# Designing a minibinder against a Legionella DUF4325 domain-containing protein

The target is a DUF4325 domain-containing protein from Legionella.

Target sequence: MKTSFKIQLKDLVNSNSSRSNAAKAFELIIECLNKYQSIEINLADVNFTPSVADEVIGKLAETLGASQFKEKIIVSNFSDAQMSLMRHVIGRRMSKKQTCRL

Starting binder sequence: SNAEDEDRLIMLMMMVRQGVIQGNAKAVKKVLRILRKEVRSNGGVRELLKLIVKFAKMYLRKHDSEVAKEALKEAKEILKI

Folding the sequences together gives this model.
């Protein structure tokens, strides 16, 4: 049976030490992908700093690759500003494998 | 480049999903219009349309959504191009 699992990102990263919590959130999501075909990451009320965006969303896109990220990761309740930030951190990590830098 | 196209396609998928979840037909139509124009020249777009179909079907199992129904119908139509 195919299932998706919904994660409230604020519950994982809104405490102190946001970079450490972001790394733990990433690991939890990767573990959940062993059980679930897709993971919904709900951004409602999250302190979505550049560090959190990069260490969770950017790193997921880099680790999974574009195809699996599009298939398996559902991000919900994001603002236009949060979308722009996610595009930035994803694009930066994905472009590292290409030449045209400098 | 390929890297820039990949993050653009990820962004379009996120926009479609959020549009469906929010019931925002305009946002979904805007994305599908872009995909229709590119489906013959961009293999990444064809893959994205297949993912939109999969998402819409999954969403409709749990929700009665006219936006999801229209997204499903239009994405399937574009895939036949």
């Amino acid at each position: 049976m195919k299932t998706s699992f919904k994660i409230q990102l604020k519950d994982l990263v809104n405490s102190n030490s946001s970079r450490s919590n972001a790394a733990k959130a990433f690991e939890l999501i990767i573990e959940c992908l062993n059980k679930y075909q897709s993971i919904e990451i709900n951004l409602a009320d999250v302190n979505f700093t550049p560090s959190v965006a990069d260490e969770v969303i950017g790193k997921l896109a880099e680790t999974l690759g574009a195809s699996q990220f599009k298939e398996k990761i559902i991000v919900s309740n994001f603002s236009d500003a949060q979308m722009s930030l996610m595009r930035h951190v994803i694009g930066r990590r994905m472009s590292k494998k290409q030449t045209c830098r400098l | 480049s390929n890297a820039e196209d990949e993050d653009r396609l990820i962004m379009l998928m996120m926009m479609v999903r959020q549009g469906v979840i929010q019931g925002n037909a305009k946002a979904v139509k805007k994305v599908l219009r872009i995909l229709r124009k590119e489906v013959r020249s961009n293999g990444g777009v064809r893959e994205l349309l297949k993912l939109i179909v999969k998402f819409a079907k999954m969403y409709l199992r749990k929700h009665d959504s006219e936006v999801a129904k229209e997204a499903l119908k239009e994405a399937k139509e574009i895939l036949k191009i």

All structures and binding changes described here are computed predictions, not measurements.

## Trial 1: M13E

Q: What happens with M13E, in the binder's first helix?

A: Predicted affinity falls sharply. Binder M13 rests against target K70, and the variant has no reliable bound arrangement. Glutamate might seem a natural partner for lysine, but lysine also has a long hydrocarbon stem, which methionine probably covers better. The starting design remains the running best.

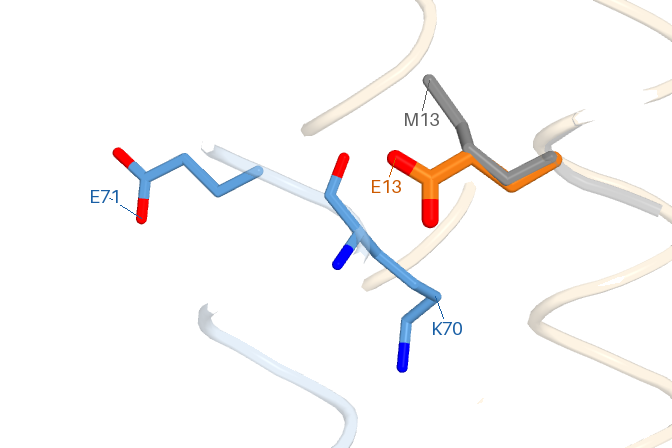
M13E overlaid on the earlier pose, with the old side chain gray, the new one orange, and target K70 and E71 blue. The close-ups each come from a single predicted structure, whose polar contacts are dashed; the text counts only contacts that most of the models share.

## Trial 2: M11N/M15L

Q: How does M11N/M15L, replacing two methionines in helix 1, fare?

A: Predicted binding is essentially unchanged, and the pair is not kept. Binder N11 lies against target M83 and R87 as methionine did, while L15 makes fuller contact with M83, which M15 only grazed. Both positions seem tolerant, although opposing effects could be cancelling.

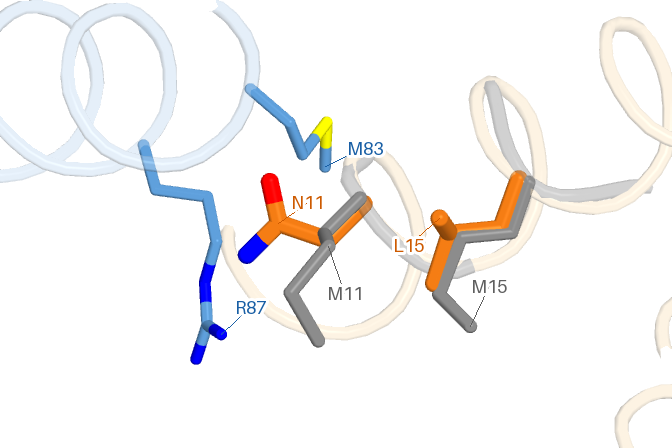
M11N/M15L beside target M83 and R87.

## Trial 3: L51E

Q: What does L51E do in helix 3?

A: It is predicted to weaken binding greatly and is dropped. Binder L51 sits against target K70 and E71, and the variant cannot be placed with confidence. Glutamate likely sacrifices nonpolar packing while bringing a negative charge close to that of E71.

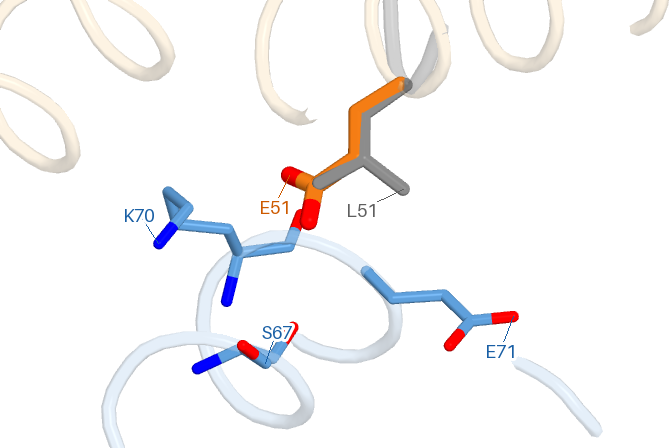
L51E overlaid on the earlier pose, with target S67, K70 and E71.

## Trial 4: L9I

Q: What comes of L9I, a swap between isomers in helix 1?

A: Predicted binding is reduced, so leucine stays. Binder I9 settles against target K70, which L9 only brushed, but binder L48 loses its own contact with that lysine. Isoleucine branches closer to the backbone and may disturb how the binder's helices fit around K70.

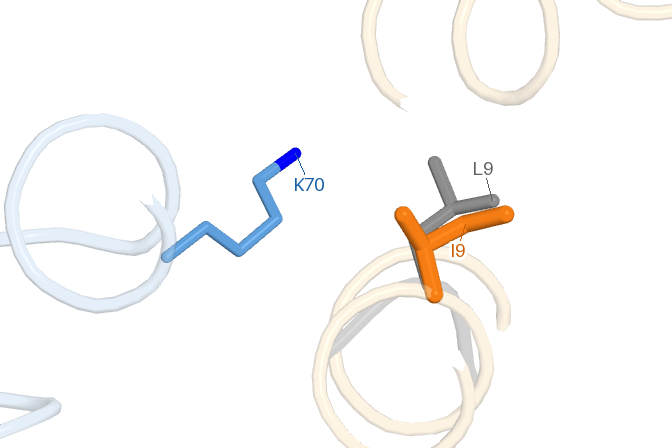
L9I beside target K70.

## Trial 5: R17E/K54H

Q: What follows from R17E/K54H, spanning helices 1 and 3?

A: Predicted affinity decreases steeply, and both substitutions are discarded. In the running best, binder R17 hydrogen bonds to the backbone of target K70 and I73 and leans on I74, while binder K54 forms a salt bridge with target E71. The variant has no dependable pose. Glutamate cannot donate those hydrogen bonds, and histidine is short and mostly uncharged, so either could be responsible.

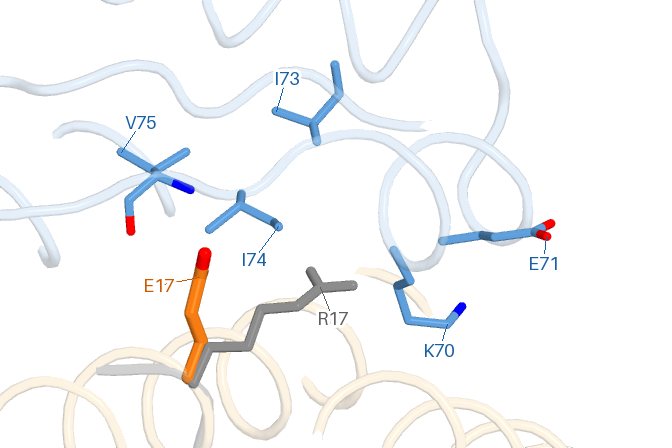
R17E overlaid on the earlier pose, with target K70, E71, I73, I74 and V75.

## Trial 6: R17S

Q: How does the binder respond to R17S alone?

A: The substitution is predicted to be neutral and is not adopted. Binder S17 loses the arginine's hydrogen bonds to the target backbone and only skims target I74 and V75. Those bonds apparently bring little net benefit, perhaps because arginine must give up water and flexibility to make them.

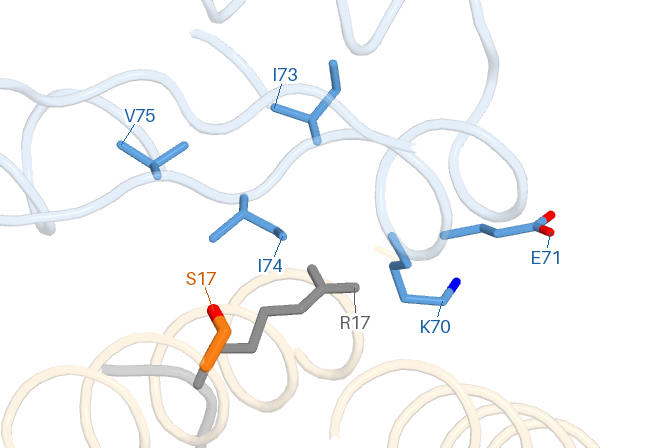
R17S with target K70, E71, I73, I74 and V75.

## Trial 7: I10V/L51Y

Q: What about I10V/L51Y, with a smaller side chain in helix 1 and a larger one in helix 3?

A: The pair is predicted to be strongly deleterious and is set aside. Binder I10 normally nestles among target A66, F69, K70 and I90, and binder L51 meets target K70 and E71. No convincing complex emerges for the variant. Valine may leave a gap, tyrosine may crowd its neighbours, or both.

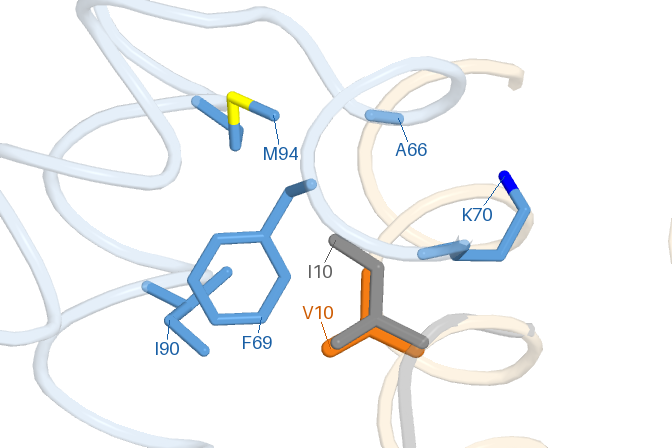
I10V overlaid on the earlier pose, with target A66, F69, K70, I90 and M94.

## Trial 8: I10T

Q: What does I10T do by itself?

A: Predicted affinity falls, so isoleucine remains. Binder T10 still touches target F69 and K70 but no longer reaches A66 or I90. A new salt bridge between binder E6 and target K70 does not make up the difference. Threonine is probably too small and polar for this largely hydrophobic pocket.

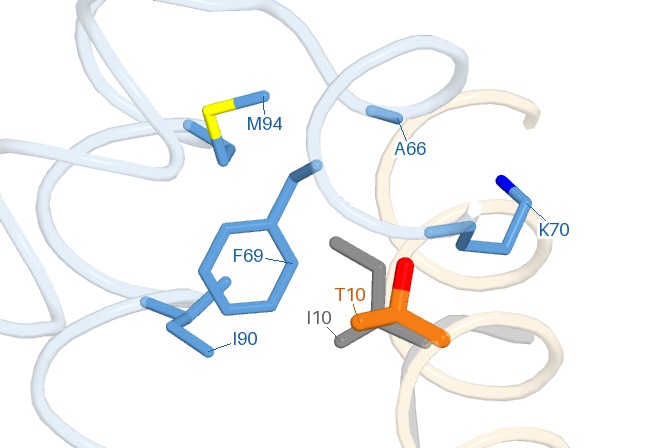
I10T among target A66, F69, K70, I90 and M94.

## Trial 9: A3S/K54F

Q: Where does A3S/K54F, in helices 1 and 3, lead?

A: Predicted binding is greatly reduced, and the pair is rejected. Beforehand, binder A3 touches target S95 and binder K54 pairs with target E71. Afterwards, the binder's placement is uncertain. Phenylalanine cannot form the salt bridge, which is a plausible cause, though A3S may contribute.

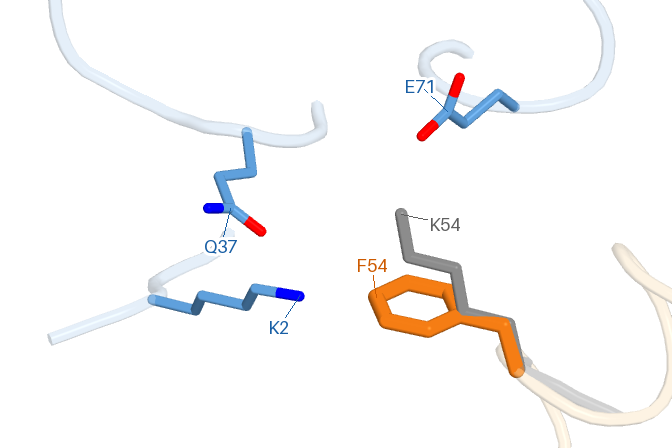
K54F overlaid on the earlier pose, with target K2, Q37 and E71.

## Trial 10: N2S/M15A

Q: What is the effect of N2S/M15A, both in helix 1?

A: Predicted binding is improved, and this variant becomes the running best. Binder position 2 makes no consistent target contact with either side chain, and position 15 only grazes target M83 before and after. The contacts do not explain the gain, and neither substitution can be credited alone.

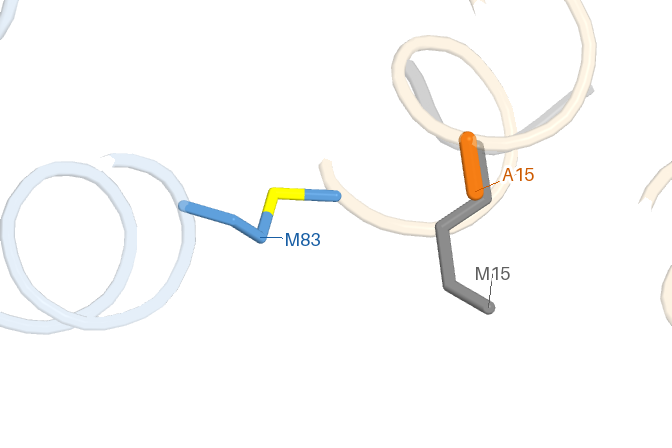
M15A beside target M83.

## Trial 11: L51M

Q: How does L51M fare in helix 3 of the new running best?

A: Predicted affinity decreases, and leucine is retained. Binder M51 touches the same target residues, K70 and E71, so no lost partner accounts for the result. Leucine's compact, branched shape may fit more snugly than a flexible methionine.

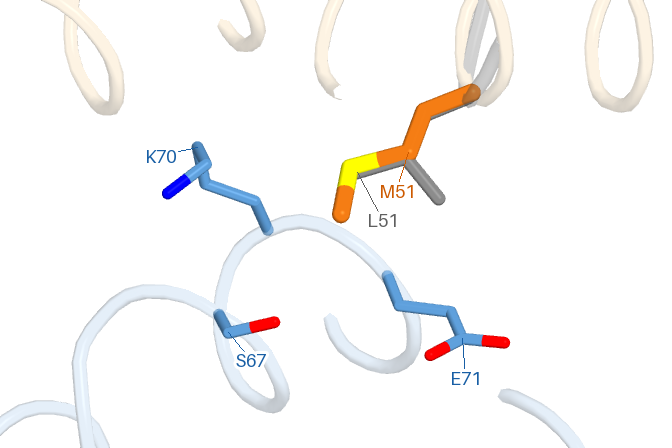
L51M with target S67, K70 and E71.

## Trial 12: L51E

Q: What does L51E do with N2S/M15A in place?

A: Once again it is predicted to weaken binding severely, and it is discarded. The packing of binder L51 against target K70 and E71 gives way to a complex with no trustworthy arrangement. The repeat supports the idea that an acidic side chain is unwelcome beside E71.

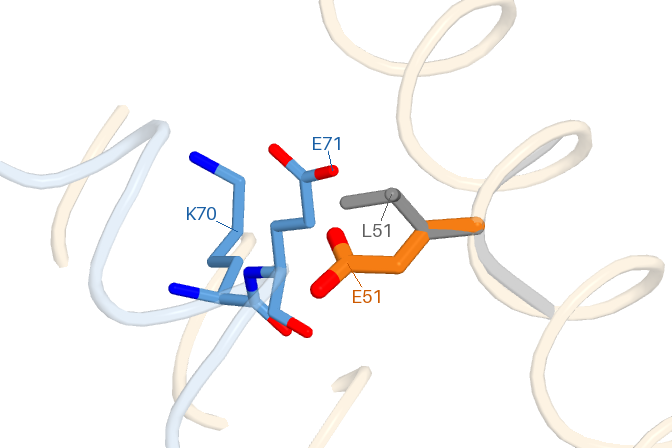
L51E overlaid on the earlier pose, with target K70 and E71.

## Trial 13: I81M

Q: What happens with I81M, in the loop at the binder's C terminus?

A: Predicted affinity holds about level, so the running best stands. Neither side chain engages the target in a lasting way, which fits a position outside the interface.

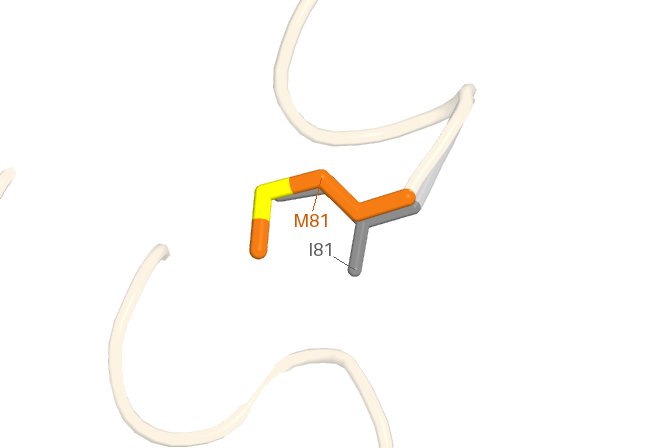
I81M, with no target residue near enough to be drawn.

## Trial 14: I10V/K54R

Q: What results from I10V/K54R, in helices 1 and 3?

A: The pair is predicted to be deleterious and is not kept. Binder R54 preserves the salt bridge with target E71, while binder V10 holds on to target A66, F69 and K70 but loses I90. I10T loses that contact too, making valine the likelier cause, though it is not tested alone.

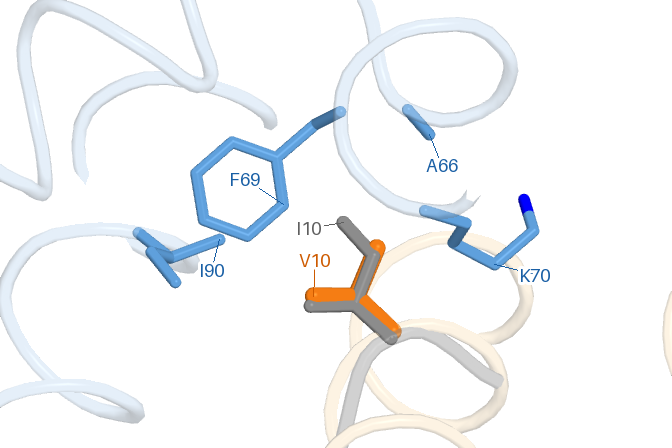
I10V among target A66, F69, K70 and I90.

## Trial 15: R17Q

Q: How does R17Q play out in helix 1?

A: Predicted affinity rises, and R17Q joins N2S/M15A in the running best. Binder Q17 gives up the hydrogen bonds to the backbone of target K70 and I73 but stays against I74. Glutamine may keep packing that serine is too short to provide, without the cost of confining a charged arginine.

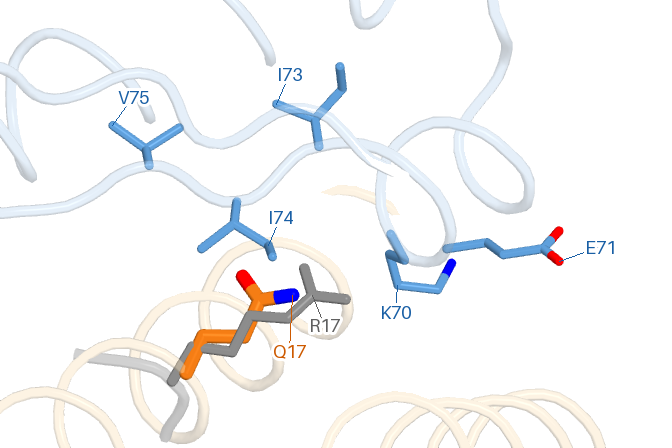
R17Q with target K70, E71, I73, I74 and V75.

## Trial 16: D7L

Q: What comes of D7L, which removes a charge from helix 1?

A: It is predicted to strengthen binding and is carried forward. Binder D7 forms a salt bridge with target R87 in the starting design, but in the running best it touches only G91. Leucine reaches target R87, I90 and G91. Elsewhere, binder E6 gains contact with target M94, and binder M14 parts from target M83. Broader nonpolar packing along this target helix probably explains the gain.

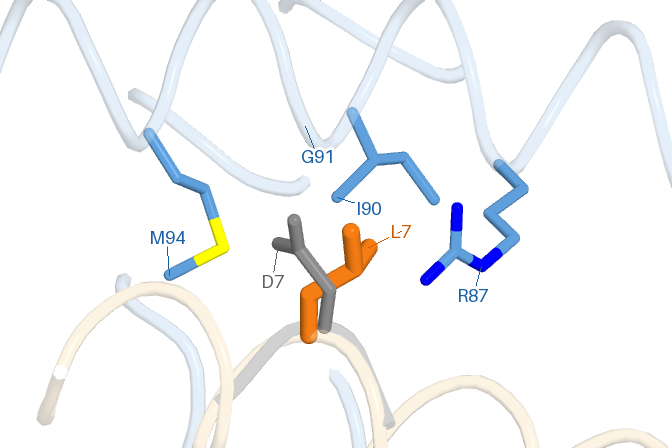
D7L with target R87, I90, G91 and M94.

## The final design

The overall best design carries N2S/D7L/M15A/R17Q. Its predicted binding is greatly improved over the start, and its interface is modelled with confidence.

Final sequence: SSAEDELRLIMLMMAVQQGVIQGNAKAVKKVLRILRKEVRSNGGVRELLKLIVKFAKMYLRKHDSEVAKEALKEAKEILKI

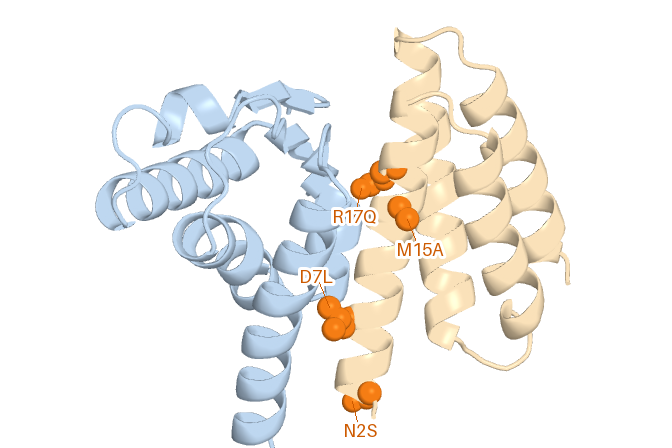
The whole final complex, with the target pale blue, the binder pale orange and the side chains of N2S/D7L/M15A/R17Q as orange spheres.

## What this target wants from a binder

The predictions favor well-fitted nonpolar side chains along the binder's first helix. Position 10 does best with isoleucine, which spans target A66, F69, K70, I90 and M94 in the final complex. Leucine at position 7 extends the packing across target R87, I90 and G91, and methionine at 13 covers target K70. At position 17, glutamine against target I74 is preferred to arginine and its hydrogen bonds.

In helix 3, the predictions favor leucine at 51 against target K70 and E71. A positive residue at 54 to pair with E71 also looks worth keeping, although that position is only ever changed alongside another.

Other contacts persist but go untested: binder M14 with target F78 and M86, binder Q18 with the backbone of target N77 and F78, and binder F55 with target I74. Away from the main contacts, binder S2 and A15 are favored as a pair for reasons that remain unclear.

The clearest thing to avoid is glutamate at binder position 13 or 51, however inviting the nearby target lysine looks. The predictions also argue against shrinking position 10, and against assuming that similar hydrophobic residues are interchangeable, since both L9I and L51M lower predicted affinity.